A two-helix binder on a bacterial receiver domain, one mutation at a time

The surface covered here is a greasy groove with polar edges. Two helices of the target form its walls, and a strand and loops fill in between and around them. The target is a bacterial response regulator with a CheY-like receiver domain, a family that relays signals through phosphorylation. The binder is a small helical protein of 76 residues, and two of its helices lie against the groove.

The target's sequence: MPTKYPCGVRAKVTNPRKRITILLAEDTIADQSLMKQALKISRILNNLYIVNDGEELLDYLHRRHQYSDIASSPRPDLILLDWHLPKIDGPEVLQAIKADSNLRRIPIVVLTSSSSEQDIRRSYELGASSYFIKPMTFDALVEAVNTLGEYWFHIVELPPANGNA

The starting binder's sequence: MLTKLEKYKKFMEKVDKMADEMAEYFGALLEDPDIPLSQQQIINMILEMIFLAYARAFLERLIEEEEEEEEEEEGQ

A model of the two together, with the target as the first chain:
């Protein structure tokens, strides 16, 4: 894949200090724990908030019930949305968020253990920003990490100076 | 000839090295005012870093499980 680097891309700079708020919607305790552990050791400064189902997610975003206090339930910079959630599932929640003019600007990354092209296409059609496939085996993890290592410069076509995506 | 445990630990070293290198590179891009990044580019960089951290956490879990199995087989 051809890659174009802007002038100065390889220049060394100081670490950014920006802390991002991440909201994870995940019903499985084991998967919550894994992502929590991952984000604690990540090199990205973050605050992680977790909701257990689609109903709680929408309550969080609409400031309902226990989520009315913005100090303890801040607006997320990024939502990690499990595709399969109880009560209100991933596709329904994604649709509801994107229909709300205040919430649709929040980027949503869909999480799944499935690499189904149909599920991926549907998530993007509903407005997902990206798709995260959770590796379930060592071999799948090795393949994904090695693939990432080959193409980690793939973000190289810079946007216009006016900030259009 | 490597054992499962040795393979996991060796691969974890690779993941850690990649994560450090990507963090330095992405940090440089994010802080440079002369490089306009789209929201999607920033999300992709964040997601790649989250994925590497997830991979490391997953490997830690595999290593813990394998160490427990070896201890049980040795009678510990």
């Amino acid at each position: 894949m051809p890659t174009k680097y802007p002038c100065g891309v390889r220049a060394k700079v100081t670490n950014p200090r920006k802390r991002i708020t991440i909201l994870l919607a995940e019903d499985t305790i084991a998967d919550q724990s894994l992502m929590k552990q991952a984000l604690k050791i990540s090199r990205i400064l973050n605050n992680l908030y977790i909701v257990n189902d689609g109903e709680e997610l929408l309550d969080y975003l609409h400031r309902r019930h226990q989520y009315s206090d913005i100090a303890s339930s801040p607006r997320p910079d990024l939502i990690l949305l499990d595709w399969h959630l109880p009560k209100i599932d991933g596709p329904e929640v994604l649709q509801a968020i994107k229909a709300d003019s205040n919430l649709r600007r929040i980027p949503i990354v869909v999480l799944t253990s499935s690499s189904s092209e149909q599920d991926i296409r549907r998530s993007y059609e509903l407005g997902a920003s990206s798709y995260f496939i959770k590796p379930m085996t060592f071999d799948a993890l090795v393949e994904a990490v090695n693939t990432l290592g080959e193409y980690w410069f793939h973000i190289v076509e810079l946007p216009p100076a006016n900030g259009n995506a | 000839m490597l054992t499962k445990l040795e393979k996991y630990k060796k691969f974890m070293e690779k993941v850690d090295k990649m994560a450090d290198e990507m963090a330095e590179y992405f940090g440089a891009l994010l802080e440079d005012p002369d490089i306009p990044l789209s929201q999607q580019q920033i999300i992709n960089m964040i997601l790649e870093m989250i994925f590497l951290a997830y991979a490391r956490a997953f490997l830690e879990r595999l290593i813990e499980e394998e160490e427990e199995e070896e201890e049980e087989e040795e009678g510990q």

Everything below, structures and outcomes alike, is computed, not measured, and whether any of these designs really binds is unknown.

In the starting model, the binder's helix 1 sends F11 and V15 toward the target's F138 and V145, while F26 lies on W152. D20 forms a salt bridge with the target's R43. Helix 2 runs deeper: F51 reaches F132, A144, V145 and L148, F58 covers L34, M136, T137 and L141, and A53 and A57 sit close against A38. Q40 adds hydrogen bonds to S129 and S130. This design is the first incumbent, and each mutant is compared with the incumbent of its moment.

The first mutant carries L to F at position 37, in the loop between the helices, and Q to E at position 39, where helix 2 begins. The interface with the target is predicted to be plausibly as stable as before, so the incumbent stays. L37 had no steady contact, and F37 finds the target's L158. Q39 only grazed R105 and P107, and E39 loses even that. Both positions sit at the rim, where small gains and losses probably matter little.

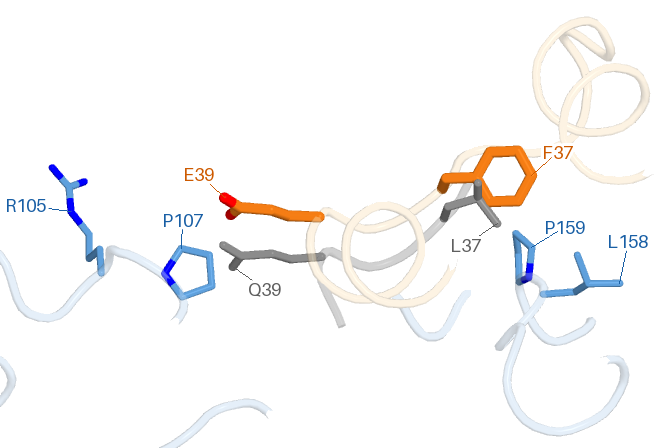
Close-up of L37F and Q39E, with the old side chains in gray, the new ones in orange and the target's R105, P107, L158 and P159 in blue. These views use one predicted model apiece and draw its polar contacts as dashes; a bond that most other predictions lack is treated as absent in the text.

Next come Y to V at position 25, late in helix 1, and I to L at position 46, in helix 2. For this pair, predicted binding to the target is steady, and the incumbent stays. V25 still rests on the target's W152, as Y25 did, and L46 still covers I20 and I44. Leucine and isoleucine are similar in size and greasiness, which fits an even result at position 46.

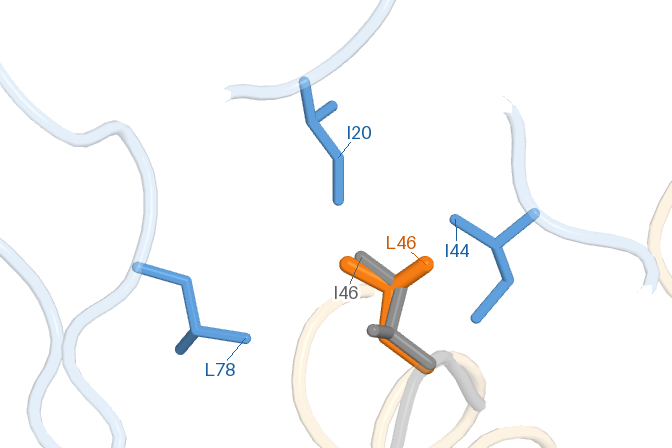
Close-up of I46L beside the target's I20, I44 and L78.

Another mutant combines L to Y at position 37 with F to M at position 58, in the middle of helix 2. Were the binder to take on both, the expected result would be no change in binding, and the incumbent stays. Y37 makes no steady contact, like the leucine before it. M58 gives up the target's L34 but keeps M136, T137 and L141 and adds P135. Methionine is also large and greasy, so it plausibly fills much of the same space.

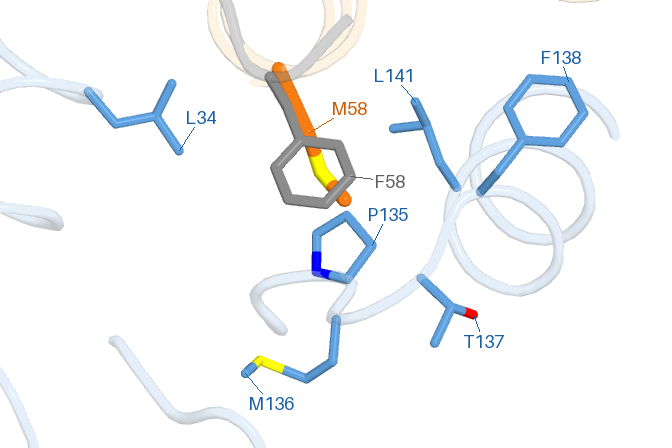
Close-up of F58M beside the target's L34, P135, M136, T137, F138 and L141.

Two small residues of helix 2 grow in the next mutant: A to T at position 53 and A to L at position 55. The double change seems to hurt in the prediction, and the incumbent stays. On paper the new side chains gain contacts. T53 keeps A38 and S42, adds I41 and hydrogen-bonds to the backbone of A38, while L55 reaches F132, P135, L141, A144 and V145. But the binder shifts in its pose, and M18, M22 and I43 each lose a contact. The added bulk may be what pushes the helix out of place, though the pair doesn't show which residue is responsible.

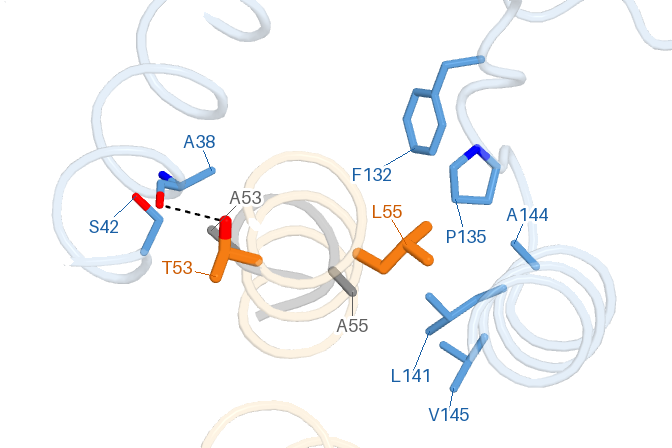
Close-up of A53T and A55L beside the target's A38, S42, F132, P135, L141, A144 and V145.

In the next mutant, E becomes Y at position 24 in helix 1, and S becomes F at position 38 in the loop. When the two are modeled, the complex with the target is predicted to be unaffected, and the incumbent stays. E24 had no steady contact, and Y24 now lies against the target's V13. F38 touches nothing steadily, just like S38. Elsewhere, M49 lets go of R43. One new contact at the edge, set against one lost, fits an even outcome.

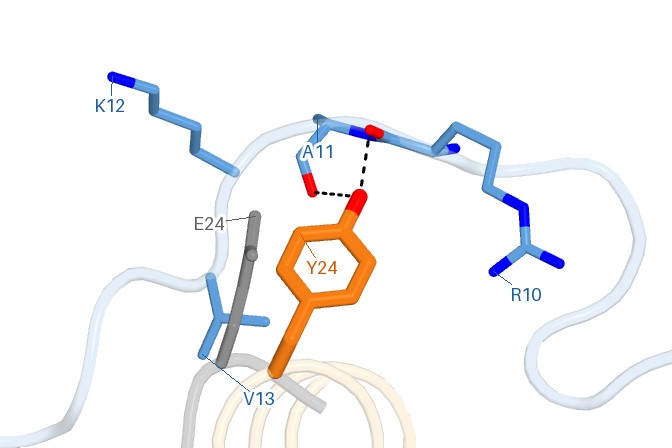
Close-up of E24Y beside the target's R10, A11, K12 and V13.

Position 24 changes again, now E to D, together with A to V at position 19, one helix turn or so earlier. The interface with the target is plausibly less stable by prediction, and the incumbent stays. D24 gains a salt bridge with the target's R43, a residue that D20 already pairs with. V19 only brushes I41, where A19 only brushed R43. The pose shifts, and F51 loses V145 while A57 loses A38. A second acid on the same arginine may add little, and here it doesn't make up for whatever the shift costs.

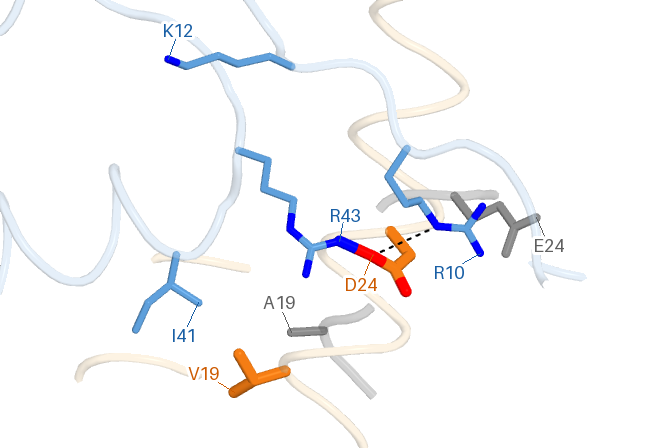
Close-up of A19V and E24D beside the target's R10, K12, I41 and R43.

The following mutant has M to N at position 18, on the inner face of helix 1, and R to H at position 61, toward the end of helix 2. Predicted binding is steady, and the incumbent stays. M18 covered the target's V145 and L148, while N18 barely meets V145. H61 loses the packing R61 had on L34. New contacts from L29 to V156 and from Y54 to A38 may offset those losses, but the contacts alone don't settle why the result is even.

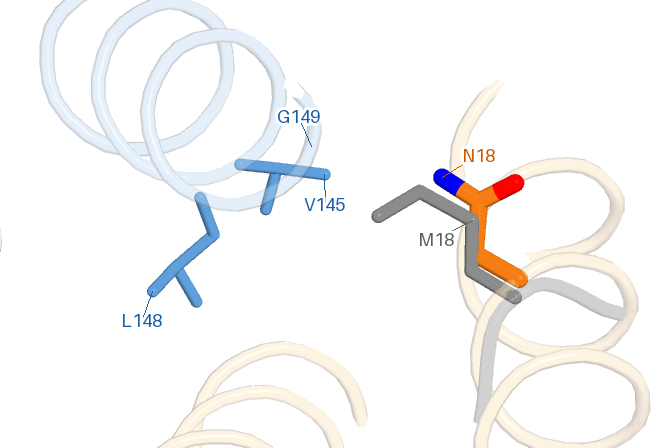
Close-up of M18N beside the target's V145, L148 and G149.

Now a single mutation, A to R at position 57, where helix 2 runs close to the target's Q37 and A38. Were the binder to take it on, the predicted result would be a loss of binding, and the incumbent stays. R57 does find partners, with a salt bridge to D31 and packing on L34. Yet the pose shifts, and D20 loses its salt bridge with R43, as M49 loses both R43 and I44. A long, charged side chain is probably too big for a spot that alanine fills.

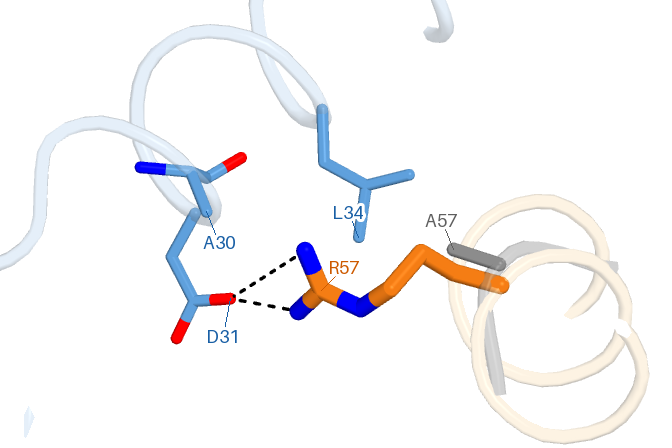
Close-up of A57R, with the old binder laid onto the new pose, beside the target's A30, D31 and L34.

Two changes in helix 1 follow: M to A at position 22, facing the target's L148 and W152, and E to D at position 31, at the helix's far end. The double change seems to help, by prediction, and this mutant becomes the new incumbent. A22 keeps W152 but drops L148. D31 forms a salt bridge with the target's R17, where E31 had no steady contact. E48 gains I155, while Y25 loses W152 and M49 loses R43. The new pairing of opposite charges is a plausible contributor, but the two mutations were not separated, so neither can take the credit.

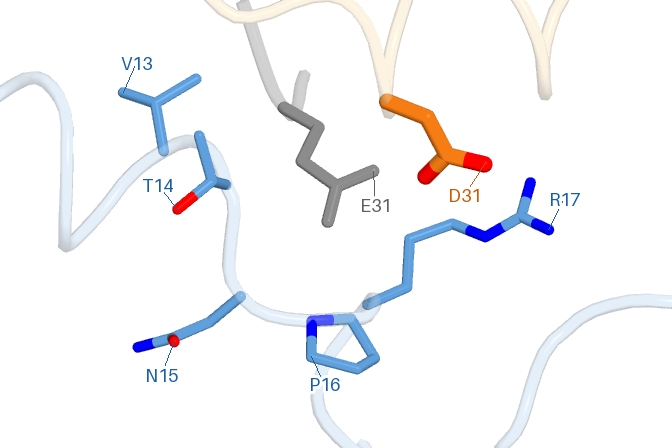
Close-up of E31D beside the target's V13, T14, N15, P16 and R17.

On this new background, Q to E at position 39 is tried alone. When it is modeled, the complex is predicted to be unaffected, and the incumbent stays. E39 grazes the target's R105 and P107 just as Q39 did. M49 regains R43, while A23 loses R43 and I50 loses I44. An acid near an arginine might be expected to help, but a touch this light probably gives the charge little to work with.

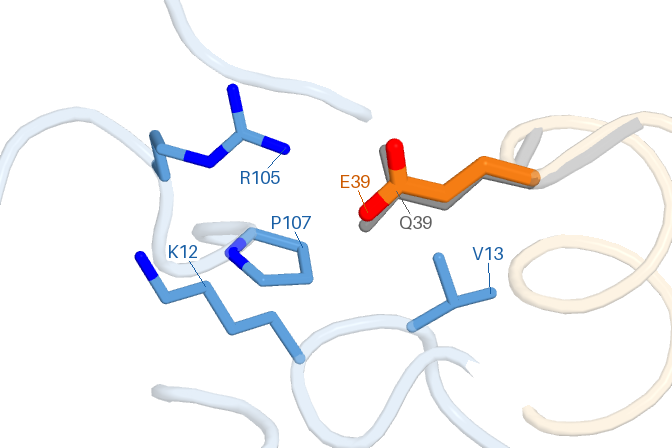
Close-up of Q39E beside the target's K12, V13, R105 and P107.

Position 53 returns, this time as A to G alone. The interface with the target is plausibly more stable in the prediction, and this mutant becomes the incumbent. A53 packed on A38 and S42; G53 only brushes A38, I41 and S42. I50 gains M35, though A57 loses A38 and E60 loses its hydrogen bond to Q37. The contact list is therefore mixed. One reading is that removing the side chain eases a crowded spot.

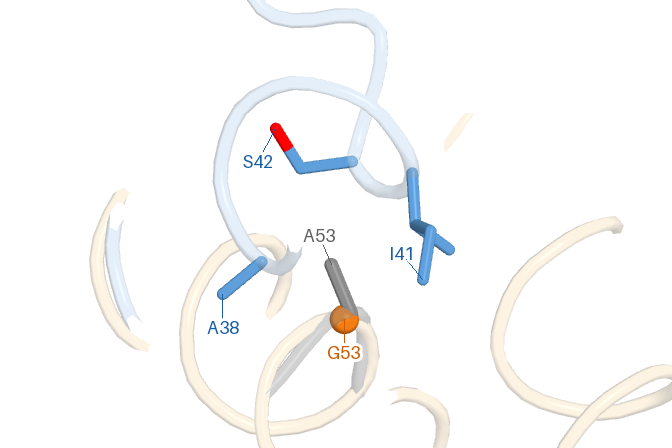
Close-up of A53G beside the target's A38, I41 and S42.

Next is M to Q at position 49, in helix 2 over the target's S42 and I44. Predicted binding is lower, and the incumbent stays. Q49 still lies on I44 but leaves S42, and nearby I50 loses both M35 and I44. Glutamine is about as long as methionine but polar, so it probably suits the greasy I44 less well.

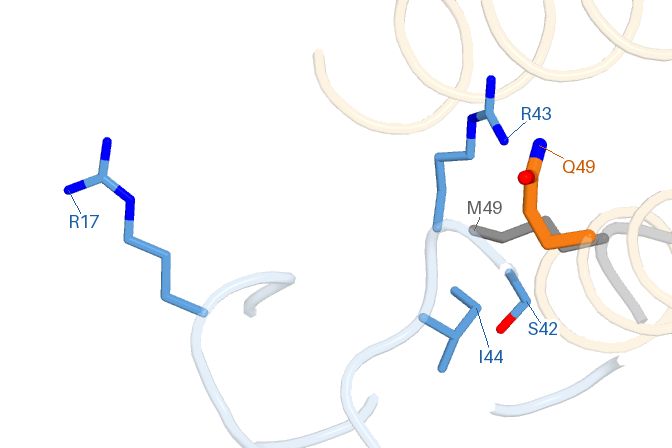
Close-up of M49Q beside the target's R17, S42, R43 and I44.

Position 57 is changed again, from A to V. Were the binder to take on this mutation, the expected result would be a loss of binding, and the incumbent stays. V57 keeps Q37 and adds the target's L34, and F58 gains P135, but I50 loses M35. Valine is greasy and uncharged, unlike the arginine tried here before, so charge alone can't explain both losses. Extra size is the feature they share.

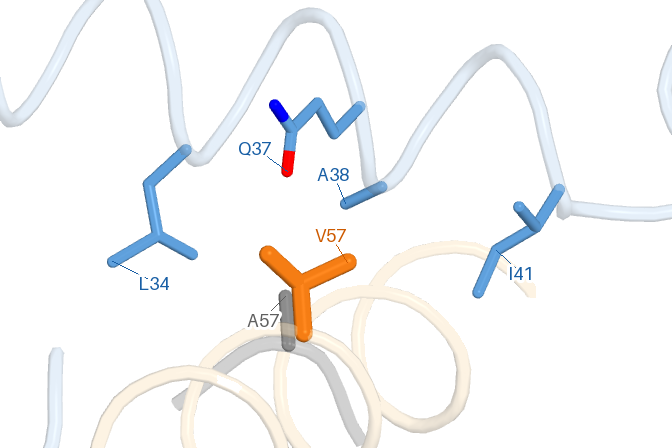
Close-up of A57V beside the target's L34, Q37, A38 and I41.

Two aromatic residues of helix 1 change together: F to Y at position 11 and F to I at position 26. The pair seems to hurt in the prediction, and the incumbent stays. Y11 keeps every contact F11 had, with F138, V142 and V145. I26 loses the target's W152 altogether. The loss of that aromatic partner is the likelier cause, but the added hydroxyl of Y11 can't be ruled out.

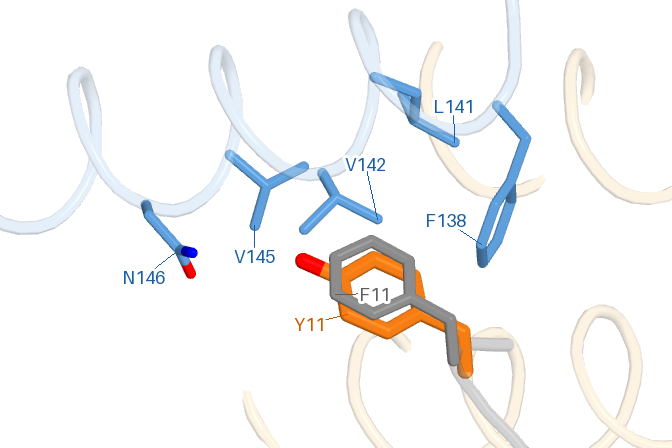
Close-up of F11Y beside the target's F138, L141, V142, V145 and N146.

The next mutant pairs Y to H at position 25 with R to Y at position 61. When both are modeled, the complex is predicted to be destabilized, and the incumbent stays. Y25 only grazed L158, and H25 touches nothing steadily. R61 had been hydrogen-bonding to the backbone of A30 and packing on L34, and Y61 does neither. Losing that polar contact probably matters; it was absent from the starting model, where R61H came with an even result.

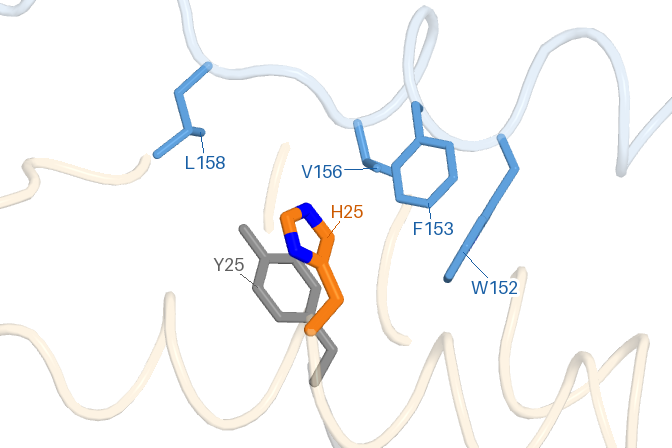
Close-up of Y25H beside the target's W152, F153, V156 and L158.

Position 18 comes back as M to Q, alone. The interface is plausibly less stable by prediction, and the incumbent stays. Q18 swaps its packing on the target's V145 for a hydrogen bond to that residue's backbone. K14 loses its hydrogen bond to N146, and I50 loses M35 and I44. A polar side chain probably suits this greasy patch less, although M18N, paired with R61H on the starting design, came out even.

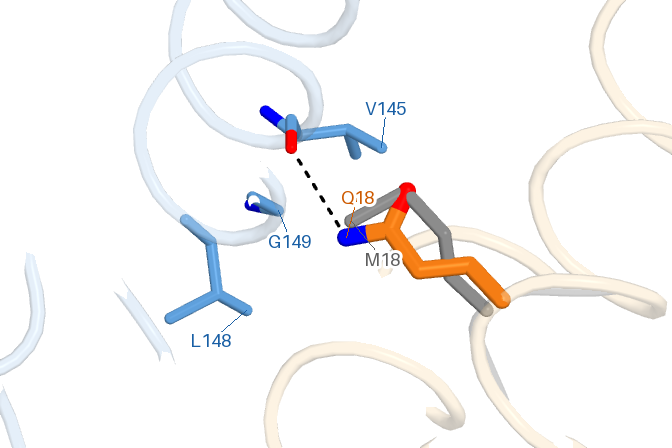
Close-up of M18Q beside the target's V145, L148 and G149.

That leaves the mutant with M22A, E31D and A53G as the best design overall. It is predicted to bind better than the start, with a confidently modeled interface.

The final binder's sequence: MLTKLEKYKKFMEKVDKMADEAAEYFGALLDDPDIPLSQQQIINMILEMIFLGYARAFLERLIEEEEEEEEEEEGQ

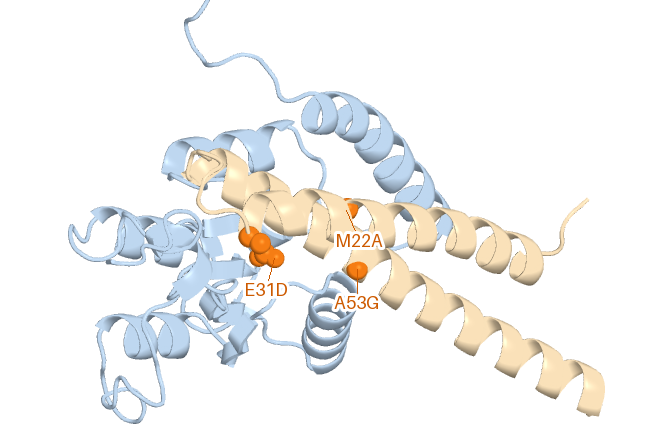
The whole final complex, with the target in pale blue, the binder in pale orange and the side chains that differ from the start as orange spheres.

What does this target want from a binder? The predictions favor a greasy core along both helices. F11, V15 and M18 meet F138 and V145, F26 meets W152, and F51, F58 and L59 fill the groove between the target's two helices. Large, greasy side chains suit these places, and there is some latitude: methionine at 58 and leucine at 46 came out even, each in a pair. At 49, methionine is favored over glutamine. The same holds at 18, with the doubt left by the even result for asparagine.

Where helix 2 comes closest to the target, the predictions favor small residues. Glycine is preferred at 53, and alanine at 57 over both arginine and valine. Threonine at 53 and leucine at 55 fared badly together, so bulk there is a risk, even when it brings new contacts.

Polar partners belong at the edges: D20 by R43, Q40 by S129 and S130, and R61 by the backbone of A30. Aspartate at 31, near R17, arrived with alanine at 22, so their shares of the gain remain unknown. Positions 37 and 39 tolerate change with little predicted effect. The main thing to avoid is judging a mutation by its new contacts alone, since several mutants here gained some and were still predicted to bind less well.